The target is an SH3 domain-containing protein from Candidatus Promineifilum.

Target sequence, possibly a single domain of the protein: MTTWRAIKPWHVHYADPIRGAAGDRLALGRRDDEYPGWVWATAADGRAGWVPESWLNVEGESGVLLRGYTAAELPLEPGDVVRGELVESGWLWATHESGRDGWAPLDCLIAAHPPVEHP

Starting nanobody, numbered sequentially along the chain: QVQLVESGGGLVQAGGSLRLSCAASRRASSIYAMAWFRQAPGKEREFVAKIRSFPGMTTYGDSVKGRFTISRDNAEYLVYLQMDSLKPEDTAVYYCAATTDPYAGRDPSDYDYWGQGTQVTVSS

Co-folded model of the target and the binder:
Amino acid sequence: MTTWRAIKPWHVHYADPIRGAAGDRLALGRRDDEYPGWVWATAADGRAGWVPESWLNVEGESGVLLRGYTAAELPLEPGDVVRGELVESGWLWATHESGRDGWAPLDCLIAAHPPVEHP
Amino acid sequence: QVQLVESGGGLVQAGGSLRLSCAASRRASSIYAMAWFRQAPGKEREFVAKIRSFPGMTTYGDSVKGRFTISRDNAEYLVYLQMDSLKPEDTAVYYCAATTDPYAGRDPSDYDYWGQGTQVTVSS
């Protein structure tokens, strides 16, 4: 299932986390002791956050993003529909129907059938 | 300087639920994790739960996993601990903690700021 519906609100906290486009180079820190496959990263503009290693081409103490990424959290209102399949530690990498990407907490979501699109 | 204030503790029957809150007096962008620890008489502080930022990922101590849920509310700089299916063994003083270290784990020494604690007592 790739479609989810929000059943609780989620308000965004810490409004300025790392973000970048494919090809951006990040300075890498340590790996997360609790969540294998996550690395602390800092962008050229000083923004920082956790990045999945599989989204990086790692080159020593730096890595190049393979795709667009943000550590930002996706704001949710009950009834919102999001799509996503990657779940990490209770968080879904999701796209809101408005086109915004971000991390959505599974505790606010329920799996749903995709909406039927009709003329 | 961050000040943390816990609330929501009390007396509850086994099998019951409580929700603890931790309010931060001022939110700085450099706080990367908040956590709950607990301490029963004669025991060391035990890690209960952590929520970190960017994104907000959660970690739970083995003894509470599946029963406790940590969450937060950006609008109030609040962190919550929902405690369900409470057992007499959960009786302790519960402490809220916060850190500027993005690598902070389950060790109390990883945390820079601490609340005064709130008592939770679970009767059998």

All structures and binding outcomes here are computed predictions, not measurements.

What does Tyr103Leu do in the binder's CDR3? The tyrosine lies against the target's Arg30, Trp40 and Trp50 and hydrogen-bonds to the Arg30 backbone.

Result: The mutation is expected to hurt, and the starting design remains the current lead. The variant cannot be placed reliably on the target. Leucine is hydrophobic, but probably lacks the flat face that suits these tryptophans.

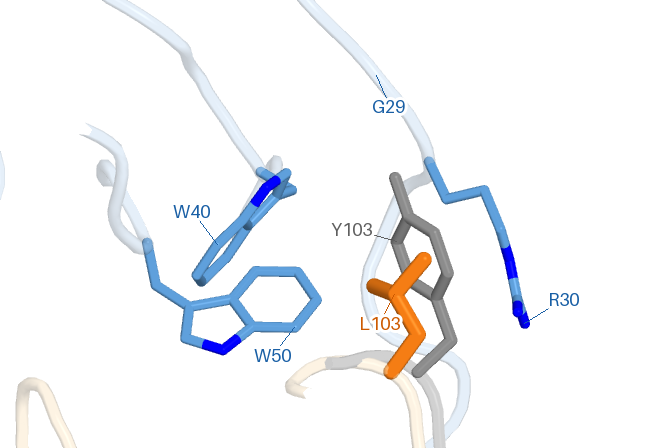
Tyr103Leu near target Arg30, Trp40 and Trp50, with the old side chain gray, the new one orange and target residues blue. The close-ups each come from a single predicted structure, whose polar contacts are dashed; some don't hold up in repeat predictions, and the text doesn't count them.

What about Pro55Leu in CDR2, where the proline rests on the target's Trp38, Glu73 and Trp103?

Result: This is expected to be a much stronger binder and becomes the current lead. The pose shifts, with Leu55 touching target Trp38, Trp91 and Trp103 and hydrogen-bonding to Trp91 through its backbone. Binder Phe54 trades its Pro17 contact and backbone bond to Trp50 for packing against Trp38 and Trp50. Binder Lys50 gains a salt bridge to Glu34, while Gly56 loses its bond to Glu73. Leucine's longer reach and freer backbone may let the loop settle among the tryptophans.

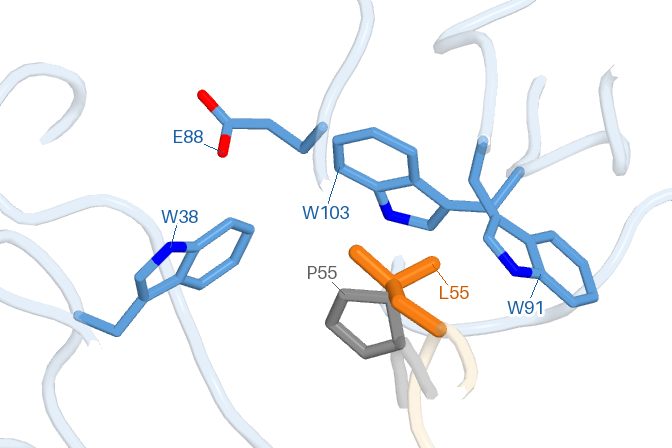
Pro55Leu beside target Trp38, Trp91 and Trp103, with the old binder laid onto the new pose.

How does Tyr103Arg fare, putting a positive charge where the binder's ring meets target Arg30, Trp40 and Trp50?

Result: It is expected to hurt badly and is dropped. Arg103 touches only Trp40, and the binder's Tyr32, Arg52 and Phe54 lose contact with Trp40, Trp50 and Tyr14, respectively. Arginine can stack on tryptophan, but here the like charge of Arg30 may repel it.

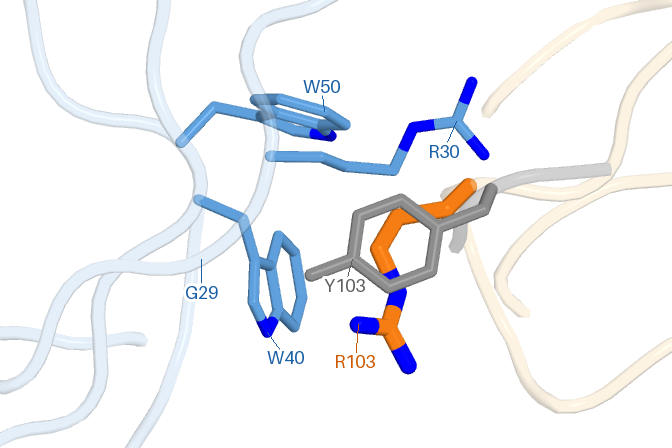
Tyr103Arg with target Arg30, Trp40 and Trp50.

What follows from Pro102Ser, at the CDR3 proline that sits against the target's Trp40?

Result: A much weaker binder is expected, so the proline stays. No dependable binding pose emerges. Proline probably offers the tryptophan a nonpolar ring while stiffening the loop, and serine does neither.

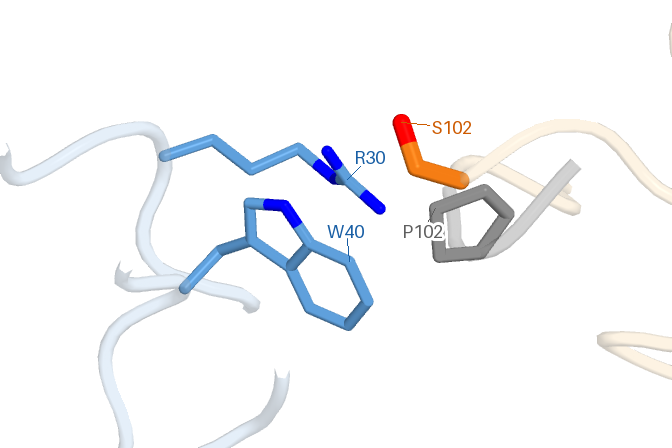
Pro102Ser near target Arg30 and Trp40.

What does Tyr103Trp do, enlarging the binder ring that contacts target Arg30, Trp40 and Trp50?

Result: This step is expected to hurt greatly, and the current lead stands. The new tryptophan touches target Gly29, Arg30 and Trp40, but loses Trp50 and the hydrogen bond to Arg30. The double ring may be too bulky to sit where tyrosine does.

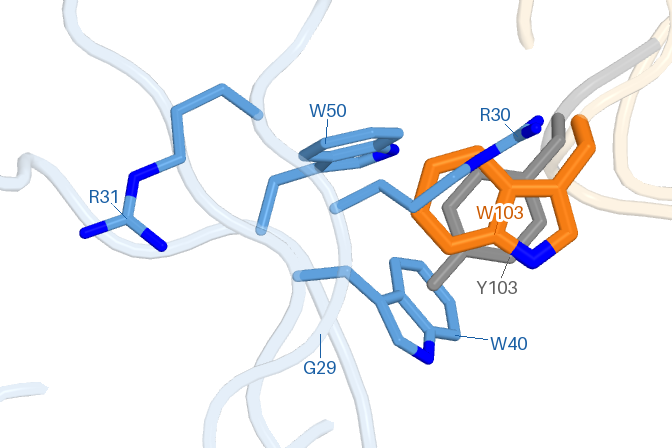
Tyr103Trp among target Gly29, Arg30, Trp40 and Trp50.

What happens with Phe54Tyr in CDR2? In the current lead, the phenylalanine nestles among the target's Tyr14, Trp38, Trp50, Ala71 and Trp103.

Result: The variant is expected to be a far weaker binder and is set aside. Tyr54 touches only Tyr14 and Pro17. The largely nonpolar pocket likely has no room or partner for the added hydroxyl, which would push the ring out.

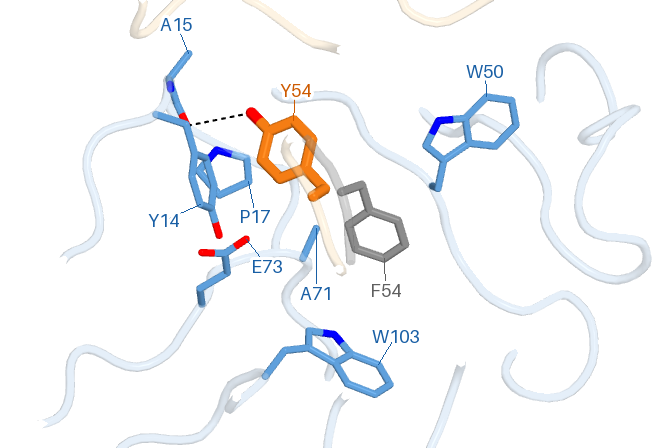
Phe54Tyr with target Tyr14, Pro17, Trp50, Ala71 and Trp103.

And Phe54Asp, which swaps the binder's ring in that tryptophan-lined pocket for a short acid?

Result: The mutation is expected to hurt severely and is not kept. The prediction settles on no trustworthy pose. Aspartate would leave much of the pocket empty and bury a charge that prefers water.

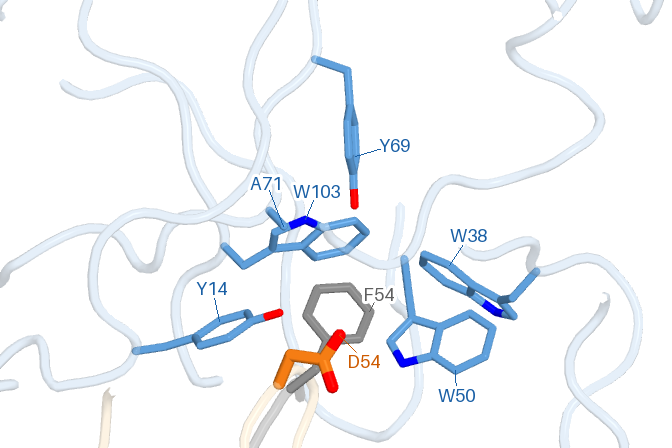
Phe54Asp laid onto the earlier design's pose, near target Tyr14, Trp38, Trp50 and Trp103.

How does the same pocket, walled by target Trp38, Trp50 and Trp103, respond to the binder mutation Phe54Trp?

Result: This too is expected to be a much weaker binder, and Phe54 remains. The variant's placement is uncertain, so its contacts offer no explanation. Together with the tyrosine result, it suggests a pocket with little space beyond a phenyl ring.

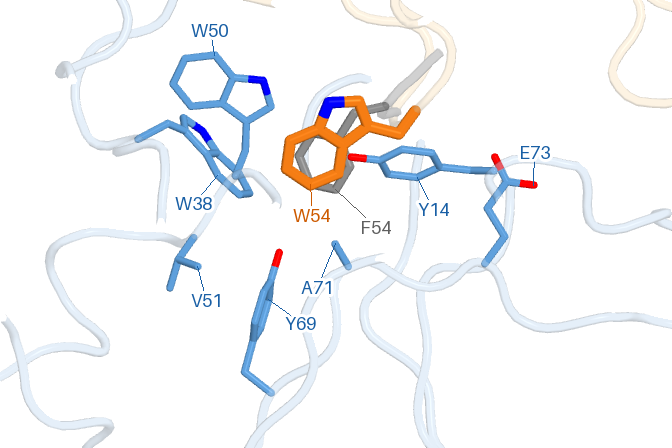
Phe54Trp laid onto the earlier design's pose, near target Tyr14, Trp38, Trp50 and Ala71.

What comes of Tyr103Phe, which removes the hydroxyl from the binder residue that bonds to the Arg30 backbone and touches target Arg30, Trp40 and Trp50?

Result: It is expected to help and joins Leu55 in the current lead. Phe103 keeps the same packing partners without the hydrogen bond. Elsewhere, binder Ser53 now touches Tyr14, while Arg52 leaves Trp50 and Phe54 leaves target Trp103. The contacts do not clearly explain the gain, though the hydroxyl may have cost more to strip of water than its bond repaid. A six-membered aromatic ring seems to be what matters here.

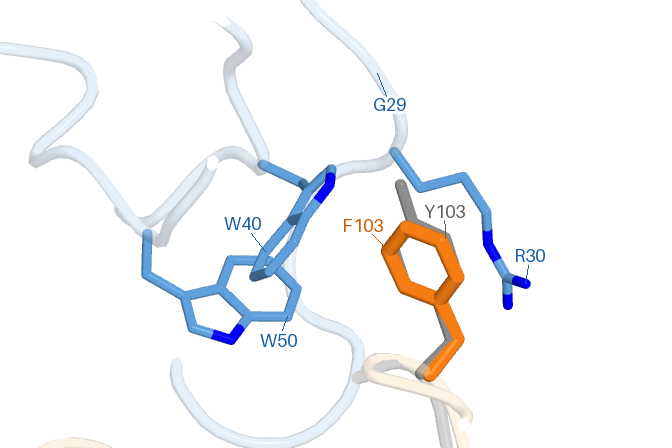
Tyr103Phe beside target Arg30, Trp40 and Trp50.

What is the effect of Thr59Ser in CDR2, where the threonine both hydrogen-bonds to and leans on the target's Glu34?

Result: A weaker binder is expected, so threonine is retained. Ser59 keeps the hydrogen bond but loses the packing. Threonine's methyl group probably supplies that contact and may help hold the hydroxyl in position.

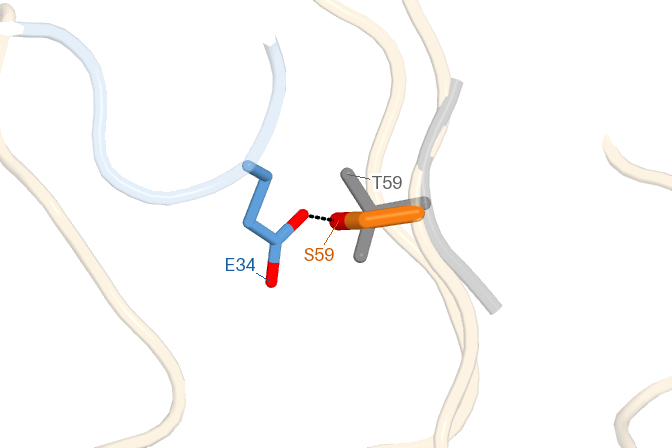
Thr59Ser next to target Glu34.

What does Met57Glu do in CDR2? The methionine lies along the target's Tyr35, Trp38 and Ser89.

Result: It is expected to make little difference, and the current lead is unchanged. Glu57 touches Tyr35 and hydrogen-bonds to Ser89, but leaves Trp38. Binder Arg52 and Phe54 gain contact with Tyr35, and Phe54 regains target Trp103. Meanwhile, binder Lys50 and Arg52 lose their salt bridges to Glu34, and Thr58 its backbone bond to Tyr35. The gains and losses may roughly cancel.

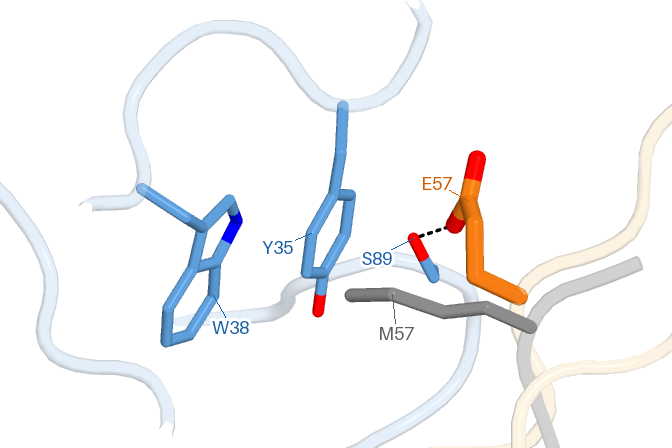
Met57Glu with target Tyr35, Trp38 and Ser89.

How do Arg27Tyr, Phe54Tyr, Leu55Tyr and Gly105Tyr work together? Arg27 in CDR1 touches the target's His13, and Gly105 in CDR3 grazes Glu34. Phe54 fills its pocket, while Leu55 meets target Trp38, Trp91 and Trp103.

Result: The combination is expected to hurt badly and is discarded. Tyr27 has no lasting contact, and Tyr54 keeps only Tyr14. Tyr55 moves onto Trp50 and Ala71, with hydrogen bonds to Trp50, Glu73 and Trp91. Tyr105 rests on Glu34, where binder Thr59 loses its packing, and binder Tyr32 gains a bond to Trp50. Phe54Tyr was very unfavorable alone and could account for the loss, but the other mutations cannot be judged separately.

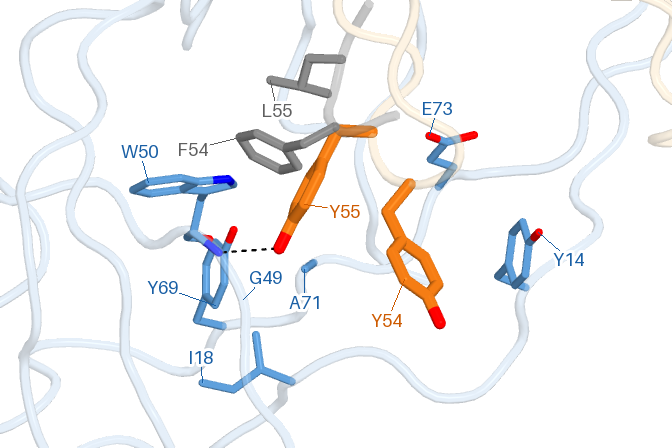
Leu55Tyr and Phe54Tyr near target Tyr14, Trp50, Ala71 and Glu73.

What about combining Ser30Asp, Met57Arg, Ala104Gly and Asp112Asn? Met57 contacts the target's Tyr35, Trp38 and Ser89, whereas Ser30 in CDR1 and Ala104 and Asp112 in CDR3 make no persistent contact.

Result: This is expected to be a stronger binder, and all four mutations enter the current lead. Arg57 keeps methionine's partners, adds a salt bridge to target Glu88 and hydrogen-bonds to Ser89. The other new residues still have no stable target contact. Binder Ser53 leaves Tyr14, and Leu55 leaves Trp38. Arginine's long stem and charged tip plausibly suit aromatic residues beside an acid, but this step does not isolate its contribution.

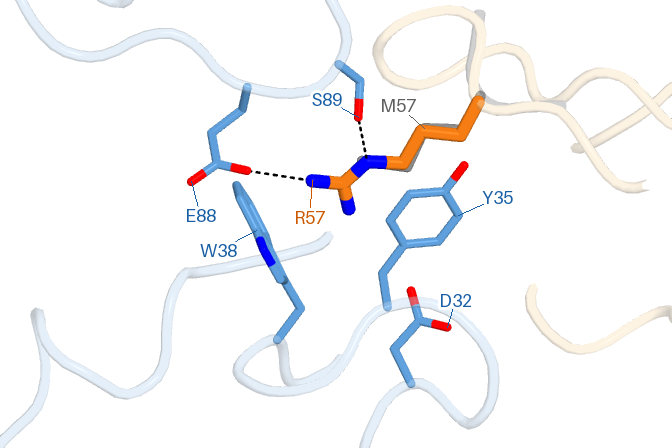
Met57Arg among target Tyr35, Trp38, Glu88 and Ser89.

What happens with Arg27Gly, Thr58Asp, Thr59Ser and Pro102Ile together? Binder Arg27 now only brushes the target's His13, and the Thr58 backbone bonds to Tyr35. Thr59 engages Glu34, and Pro102 rests on Trp40.

Result: A far weaker binder is expected, and none of these is kept. Gly27 has no regular contact, Asp58 preserves the backbone bond, Ser59 hardly reaches Glu34, and Ile102 still touches Trp40. Binder Phe103 loses Trp40, Arg57 its packing on Ser89, and Asn74 its backbone bond to His13. Thr59Ser was already unfavorable alone, and losing the proline may unsettle CDR3, but the blame cannot be divided.

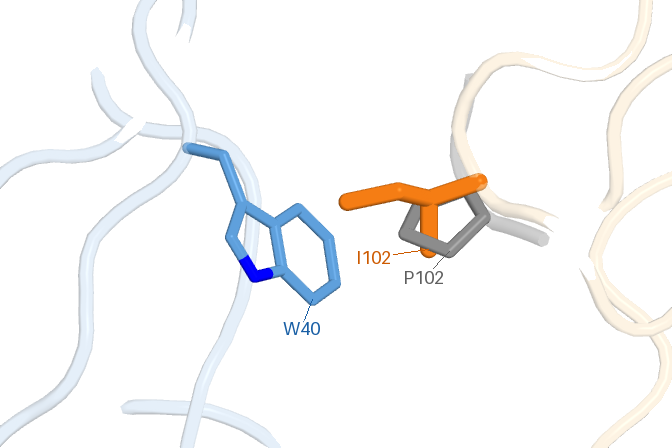
Pro102Ile against target Trp40.

How does Phe54Ile fare, placing a branched hydrocarbon where the binder's ring now meets target Trp38, Trp50, Ala71 and Trp103?

Result: It is expected to hurt greatly, so the current lead holds. Ile54 touches only Tyr14. Binder Leu55 regains Trp38 and Arg57 forms a salt bridge to Asp32, but Arg57 loses Ser89 and Asn74 its bond to His13. Hydrophobicity alone seems insufficient, since isoleucine lacks the reach and flat shape of phenylalanine.

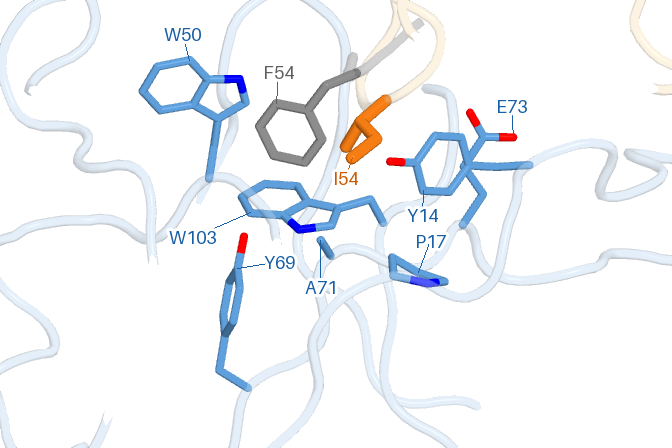
Phe54Ile near target Tyr14, Trp50, Ala71 and Trp103.

The best design overall carries Ser30Asp, Pro55Leu, Met57Arg, Tyr103Phe, Ala104Gly and Asp112Asn. It is expected to be a much stronger binder than the start, and its interface is predicted with confidence.

Final sequence: QVQLVESGGGLVQAGGSLRLSCAASRRASDIYAMAWFRQAPGKEREFVAKIRSFLGRTTYGDSVKGRFTISRDNAEYLVYLQMDSLKPEDTAVYYCAATTDPFGGRDPSDYNYWGQGTQVTVSS

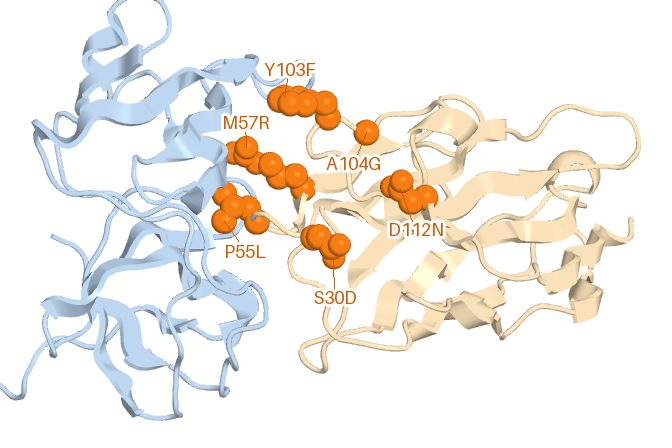
The final complex, with the target pale blue, the binder pale orange and side chains that differ from the start as orange spheres.

What does this target want from a binder? The predictions favor closely fitted nonpolar side chains against its tryptophans. In CDR2, they favor phenylalanine at 54, among target Trp38, Trp50, Ala71 and Trp103, and leucine at 55, against Trp91 and Trp103. In CDR3, they favor proline at 102 on Trp40 and phenylalanine at 103 against Arg30, Trp40 and Trp50. Binder Tyr32 also covers Trp40.

Around this core, the modelled interface pairs positive charges with the target's acids: binder Lys50 with Glu34, Arg52 with Asp32 and Glu34, Arg57 with Glu88, and framework Arg72 with Glu73. Position 57 appears tolerant, accepting methionine, glutamate or arginine. Threonine is preferred to serine at 59, and the backbones of binder Thr58 and Asn74 bond to Tyr35 and His13.

The predictions argue against a larger, charged or non-aromatic side chain at binder position 54 or 103, against serine at 102, and against even an added hydroxyl at 54.